Interviewer: The target is a DUF1819 family protein from Rhodobacterales, and the binder is a 78-residue minibinder.
Target: MIEFRSLADDHPDLAHSPLLRAALLTLRYAQDHGPIALTKTKAFKRVFVHWAVENFDWPGKSAAEMFRYSKVINEYEFPPLEVLHYLLIALRFGRHFKGEFRLTKRGAALAEEPARLFAELIPFFVLKIDHAFYVRFEERPFGKWDVWMNVINVEADHGVSEQELFAAFYGKEDAGWREVNVFASSVLRPLEWAGLLAQTREERQGKQTYHVFKTPLWRSALKLDTDSMLKPILVQ
Starting binder: LEELKKIKAILEELIEEQKAFIKAVLAAMPKEPDNSEKARARRREEMRKMYRVLPLLQNAYDITQFMIELEEAEEDNN

Predicted structure:
């Protein structure tokens, strides 16, 4: 069983969600500057795309990195914005009208309600979106979110490599990089975008491996069956 | 269509039995603060056992439900 807990708007752990931050920034931009212009293909025009690259502060996609080889970035070249754009339309926080992205009444209200935006955006993004859509061959790992989250809750409590986590689900200790990447892209990346997991890179004997661990937001935002296997929070 | 609905109902029951099994195993587990490799390996094996069957049943349920919806749409078109 998965349950998302209610959080206060000022809850400090909400700061761990890059997707929530990007959503708030986009809604507030549209609220403060008016409708956002679209291209003929209904992507955000370059003025906003560049603003998003500079302001989202997306992990691993800094403005310096994104502008290293070009002064111009289109929406499809910045996946966090491309995905967010889709989510805002699908959730009816924005709509397209006369070549512009405009906030709905709901979207405008949520720009001032971070915890409520989190509660609508993150469960939809994690649980309802087909994340295999972003994998090169549209392969889907076997499993379900309530199983994935409950196992990750235990296995990632002190950090775990992506290879080790794959083996915990599927029993393959020697799985190839492709199988592990399909799992990571479809399961781990959505949780990282949500701010529930974080990734670190570790180097051992010249080899780089990726490890994931739970952020404080994981325990604050989630109620899971396997919580009973973990240490209680030791806060006085 | 009726047979698919029967299969769906059986899968629902089996899914609930697996959830009850998982809850029973979790309730019987000691809360160990030990993060030794041995303790982590033991927990990993128990996790694998607990969650071995549930995703199989859930996938079968989703396929069955899709087939029911497909047949109902075909009946509405006739």
């Amino acid at each position: 069983m998965i349950e998302f807990r209610s959080l206060a708007d000022d809850h400090p752990d909400l700061a761990h969600s890059p997707l929530l931050r990007a959503a708030l920034l986009t809604l507030r931009y549209a609220q403060d500057h008016g409708p956002i212009a679209l291209t003929k293909t209904k992507a955000f025009k370059r003025v906003f795309v560049h603003w998003a690259v500079e302001n989202f502060d997306w992990p691993g996609k800094s403005a310096a990195e994104m502008f290293r080889y070009s002064k111009v970035i289109n929406e499809y070249e910045f996946p966090p914005l491309e995905v967010l754009h889709y989510l805002l339309i699908a959730l009816r926080f924005g709509r397209h009208f006369k070549g512009e992205f405009r906030l709905t009444k709901r979207g405008a209200a949520l720009a001032e309600e971070p915890a409520r935006l989190f509660a609508e955006l993150i469960p939809f993004f994690v649980l309802k979106i087909d994340h295999a859509f972003y994998v090169r061959f549209e392969e889907r790992p076997f499993g379900k979110w309530d199983v994935w989250m409950n196992v990750i809750n235990v296995e990632a409590d002190h950090g775990v490599s992506e290879q080790e986590l794959f083996a915990a689900f599927y029993g393959k200790e020697d799985a190839g990089w492709r199988e592990v990447n399909v799992f990571a892209s479809s399961v781990l990346r959505p949780l990282e975008w949500a701010g529930l997991l974080a990734q670190t890179r570790e180097e051992r004997q010249g080899k780089q491996t990726y490890h994931v661990f739970k952020t404080p937001l994981w325990r604050s935002a989630l109620k899971l069956d396997t919580d009973s296997m973990l240490k209680p929070i030791l806060v006085q | 269509l009726e047979e698919l609905k029967k299969i769906k109902a059986i899968l629902e029951e089996l899914i609930e039995e697996q959830k009850a099994f998982i809850k029973a195993v979790l309730a019987a587990m000691p809360k160990e603060p030990d993060n030794s490799e041995k303790a982590r390996a033991r927990r990993r094996e128990e996790m694998r056992k607990m969650y071995r069957v549930l995703p199989l049943l859930q996938n079968a349920y989703d396929i069955t439900q899709f087939m029911i919806e497909l047949e109902e749409a075909e009946e509405d078109n006739n």
Where on the target does the binder sit?

Designer: Its two helices lie against a mostly helical surface. The target's V147, V151, V154, T226 and M229 form a largely greasy centre, met by L26, M47 and Y51 of the binder. Towards one end are the target's F137, F142 and K144, and towards another A167, A168 and F169. Charged residues, including D146, E155 and D225, are scattered around. All of this, poses and binding outcomes alike, comes from a structure prediction model, not from laboratory measurement.

Interviewer: The first round makes two replacements in helix 2, M47H + L56E. What happens?

Designer: Together they are predicted to diminish binding, so the start remains the running best. M47 had rested on the target's V151, V154, T226 and M229, and L56 on F142. With both changed, the model finds no pose it trusts. Probably polar or charged groups suit these greasy spots poorly, though the pair can't be split.

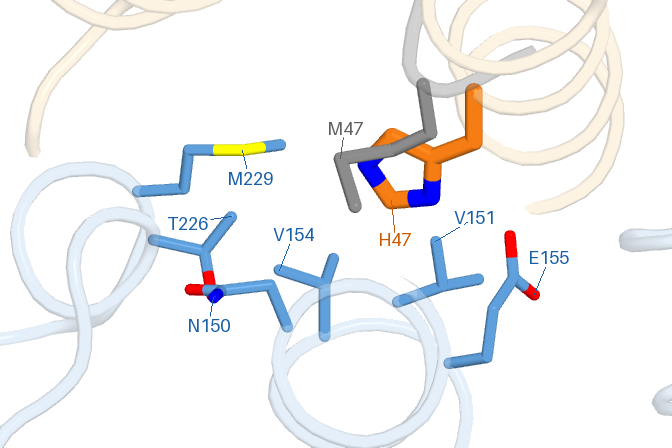
M47H, with the old side chain in gray, the new one in orange and the target's V151, V154, T226 and M229 among the residues in blue. Here and below, any dashes link polar atoms that lie close in one sampled model; the description keeps to bonds found in a majority of the models.

Interviewer: Next, from the same design, M47K + R48Y.

Designer: Binding is predicted to diminish greatly, and neither replacement is kept. M47 has the same greasy neighbours as before, while R48 only grazes the target's A167 and A168. Again no trustworthy pose emerges. A lysine charge among valines and a methionine is a likely problem, but the share owed to R48Y is unknown.

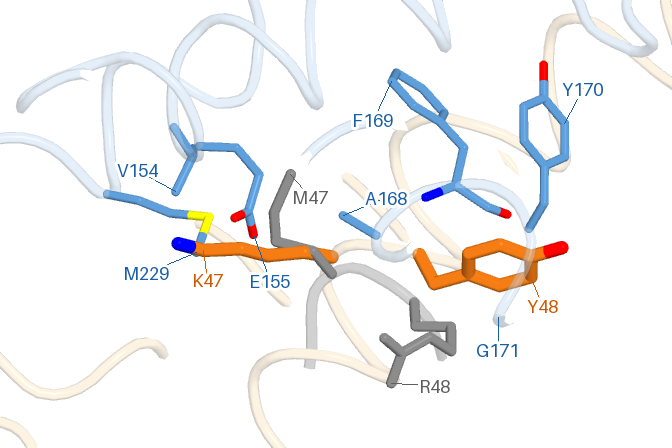
M47K and R48Y, laid onto the earlier design's pose, near the target's V154, E155, A168 and M229.

Interviewer: Then a single replacement near the end of helix 2, D62H.

Designer: This one is predicted to diminish binding, and D62 stays. The aspartate forms a salt bridge with the target's K144; the histidine merely brushes that lysine. The likely reason is charge: histidine has no negative charge to offer K144.

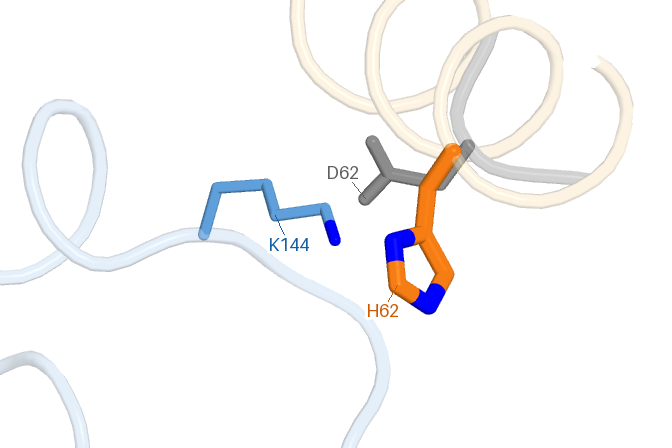
D62H beside the target's K144.

Interviewer: N35W + R43L changes the loop and helix 2 at once.

Designer: Predicted binding is essentially unchanged, so the running best stands. W35 finds no lasting partner, where N35 had hydrogen bonded to the target's H158. L43 still rests on M229, as R43 did. The pose shifts: K19 and E37 gain salt bridges with the target's D146 and K231, and L26 gains a backbone hydrogen bond to S228, but R44 loses its packing on E155 and A168, and Q58 its hydrogen bond to D146. Those gains and losses may roughly cancel.

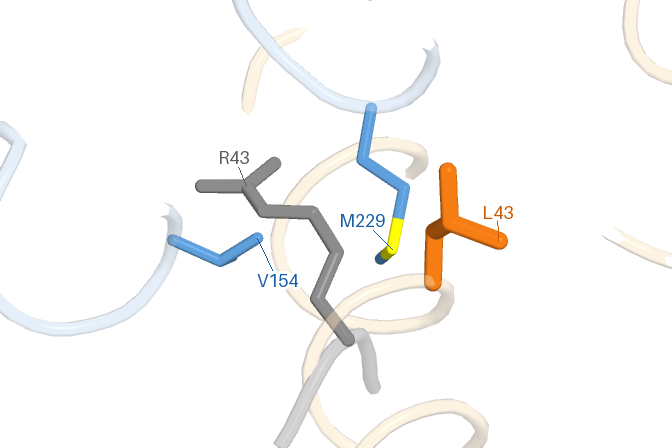
R43L near the target's V154 and M229.

Interviewer: Now one replacement in helix 1, M29W.

Designer: It is predicted to boost binding greatly, and W29 joins the running best. Both the old and the new side chain pack on the target's M229, and tryptophan's larger aromatic surface may simply cover it better. The pose also shifts. K23 now lies against D225, R44 against V154, and L26 makes a backbone hydrogen bond to S228, while N35 lets go of H158 and R43 of M229. As the only replacement, M29W owns the whole effect.

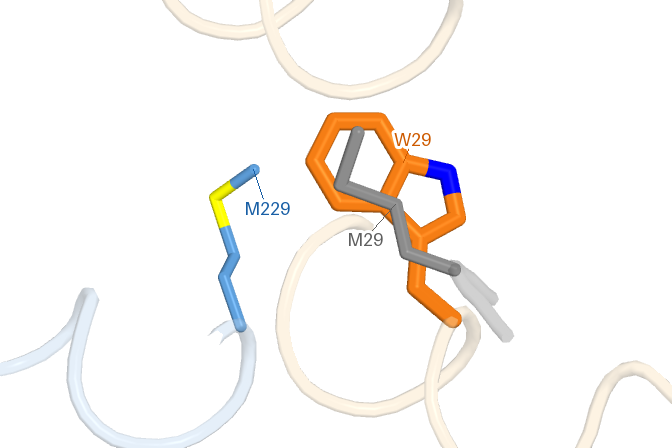
M29W against the target's M229.

Interviewer: With W29 in place, K23L + M47S comes next.

Designer: A large loss: the pair is predicted to diminish binding greatly, and it is dropped. K23 had been lying against the target's D225, and M47 against V151, V154 and M229. The model no longer settles on a pose. Serine is small and polar, so it probably fills the greasy centre badly, and leucine gives up a positive charge near D225. Which matters more can't be told.

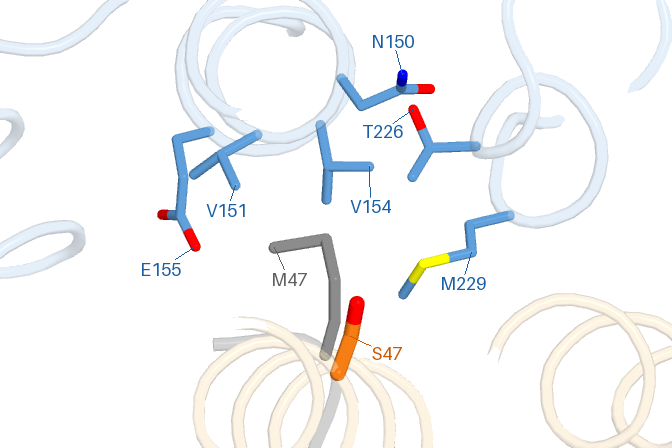
M47S, laid onto the earlier design's pose, near the target's V151, V154 and M229.

Interviewer: And L26W + M47N?

Designer: Here too binding is predicted to diminish greatly, and the running best is untouched. L26 packs on the target's D225, T226 and M229 and M47 on its valines and M229, and no reliable pose survives the double change. Asparagine is polar where methionine was greasy, which may contribute. Whether tryptophan at 26 is harmful in itself stays open.

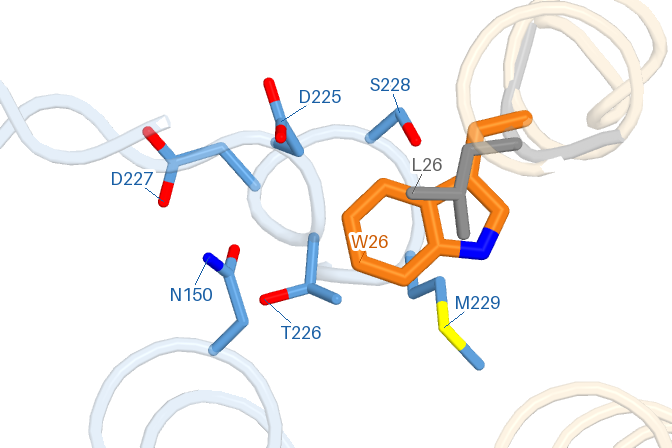
L26W, laid onto the earlier design's pose, near the target's D225, T226, S228 and M229.

Interviewer: Two more helix 2 positions change in R52Q + N59G.

Designer: The pair is predicted to boost binding, and both replacements are carried forward. R52's side chain had hydrogen bonded to the backbone of the target's A167, A168 and F169. Q52 keeps the first two of those bonds and packs on A168 and F169. G59 only skims F142, on which N59 had packed. Elsewhere R48 gains contact with E155, P55 with Y170 and Q58 with G143. The contacts don't show which replacement helps.

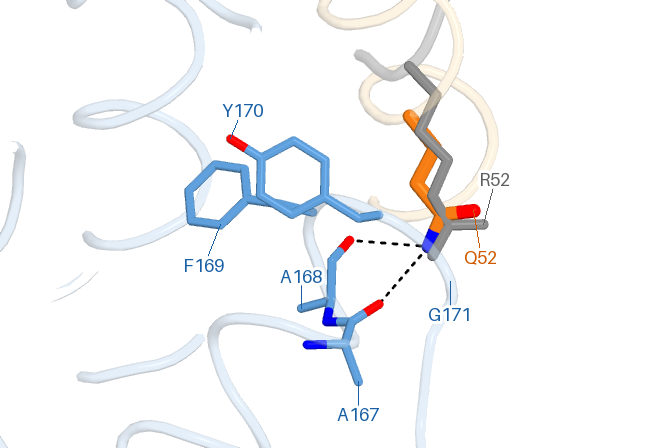
R52Q near the target's A167, A168 and F169.

Interviewer: The new glutamine is then replaced in K19Q + Q52W.

Designer: That is predicted to diminish binding greatly, so K19 and Q52 both stay. K19 loses its salt bridge with the target's D146, as expected when a neutral side chain takes over from a charged one. W52 hydrogen bonds to the backbone of F169 instead of A167 and A168. P55 and Q58 lose contacts as well. The blame can't be divided.

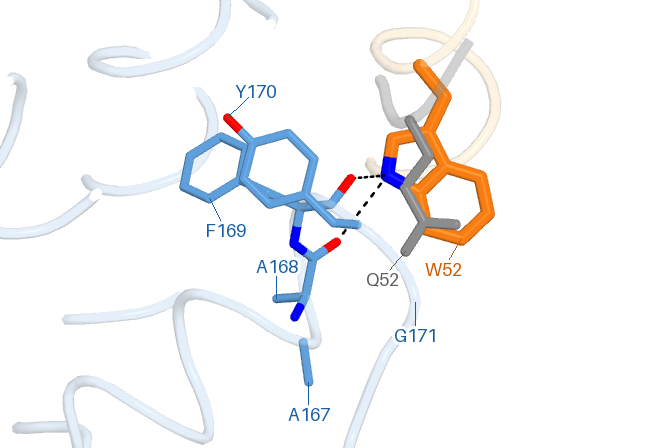
Q52W near the target's A167, A168 and F169.

Interviewer: L26D, alone this time.

Designer: Binding is predicted to diminish greatly from this one replacement, and L26 is retained. The leucine packs on D225, T226 and M229 of the target, and its backbone bonds to S228; with aspartate, the model has no confidence in any placement. A charged side chain probably fits poorly against M229, and this one also repels D225.

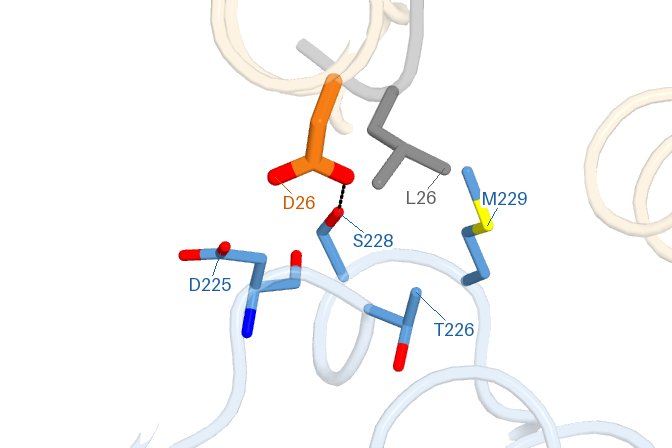
L26D near the target's D225, T226, S228 and M229.

Interviewer: E13T + P55V pairs a helix 1 position with one in helix 2.

Designer: Together they are predicted to boost binding, and both enter the running best. Position 13 has no lasting contact with the target before or after. V55 keeps the proline's packing on F142, V147 and Y170 but not on G143, so a compact greasy side chain still seems to suit this spot. Q58 gains a hydrogen bond to D146 and I63 packs on F142, while Q52 loses its bond to A167. The credit remains shared.

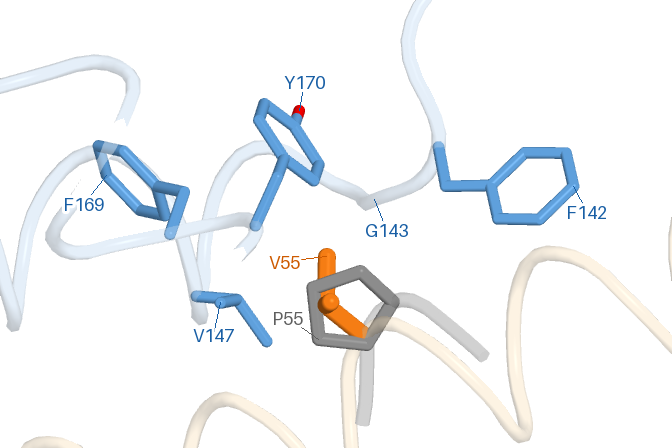
P55V near the target's F142, G143, V147 and Y170.

Interviewer: Position 26 returns in L26F + Q58D.

Designer: The pair is predicted to diminish binding and is not kept. F26 still packs on D225, T226 and M229 but lacks the backbone bond to S228. D58 still touches G143 and K144, yet Q58's hydrogen bonds to D146 and the K144 backbone are gone. Placing a negative charge close to D146 is a plausible cost, though not a proven sole cause.

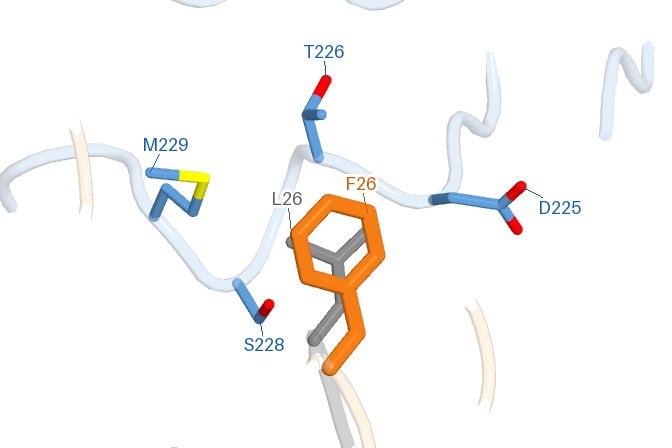
L26F near the target's D225, T226, S228 and M229.

Interviewer: R43K + F66Y looks conservative. Is it?

Designer: By prediction, yes: binding stays about level, and the running best keeps R43 and F66. Residue 43 grazes the target's M229 either way, and residue 66 packs on F137 either way. Similar size and charge at 43, and a retained aromatic ring at 66, fit that result.

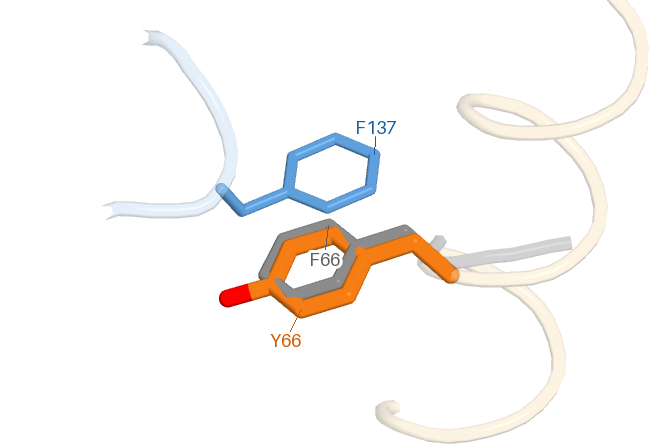
F66Y against the target's F137.

Interviewer: L26R + G59R adds two arginines.

Designer: They are predicted to diminish binding greatly, and neither is adopted. No dependable pose remains. Arginine's charge is opposite to that of the target's D225, so attraction there evidently doesn't rescue the design; losing leucine's greasy contact may matter more. G59R could also contribute.

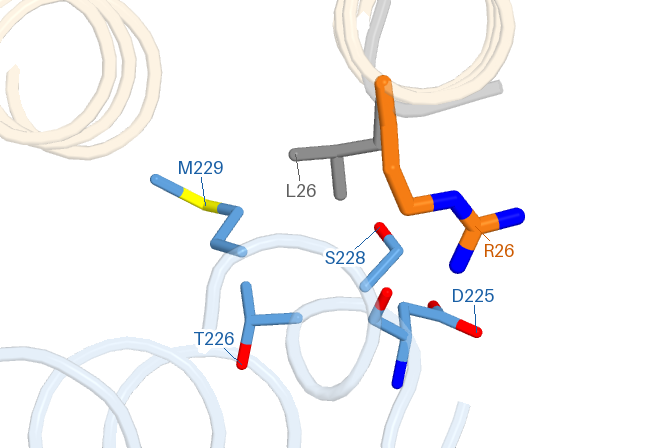
L26R near the target's D225, T226, S228 and M229.

Interviewer: And Q52F, on its own?

Designer: This replacement is predicted to diminish binding, so Q52 stays. F52 packs on the target's F169 and Y170 but can't make the side-chain hydrogen bond that Q52 gives the backbone of A168. I63 and F66 also lose their packing on F137. The missing hydrogen bond is a likely part of the cost.

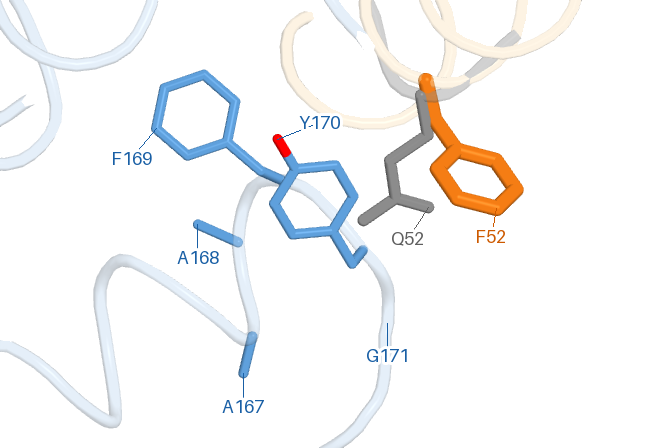
Q52F near the target's A168, F169 and Y170.

Interviewer: Which design ends up best?

Designer: The one carrying E13T, M29W, R52Q, P55V and N59G. Relative to the start, it is predicted to boost binding greatly, with a confident modelled interface.
Final binder: LEELKKIKAILETLIEEQKAFIKAVLAAWPKEPDNSEKARARRREEMRKMYQVLVLLQGAYDITQFMIELEEAEEDNN

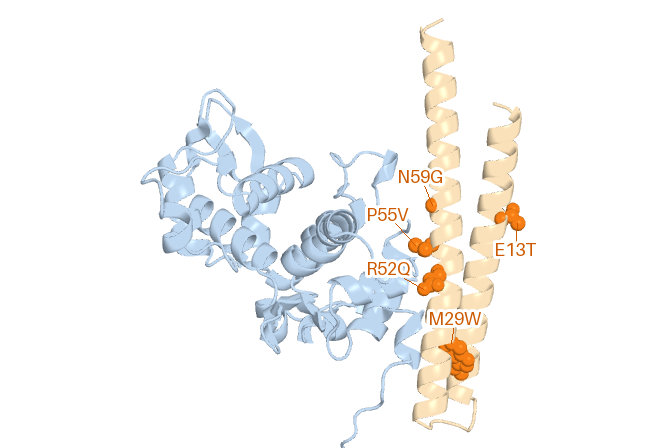
The whole final complex, with the target in pale blue, the binder in pale orange and the side chains that differ from the start as orange spheres.

Interviewer: So what does this target want from a binder?

Designer: The predictions favor a greasy core. Leucine at 26 is the best choice tried: aspartate fails alone, and phenylalanine, tryptophan and arginine fail in pairs. Methionine at 47 outlasts histidine, lysine, serine and asparagine, though never in a single-replacement test. Tryptophan at 29, over the target's M229, has the clearest support. Position 55 suits a compact greasy residue, and 66 an aromatic one facing F137.

Around that core, polar groups need matching partners. Position 62 wants a negative charge for K144. Lysine at 19 pairs with D146, and arginines at 44 and 48 pair with E155, though their value is less directly tested. Glutamine at 52 is favored over phenylalanine, and probably over tryptophan, for its hydrogen bonding. A neutral glutamine at 58 serves both K144 and D146. Position 43 is tolerant. What to avoid is charge or small polar groups in the greasy centre, and negative charge near D146 or D225.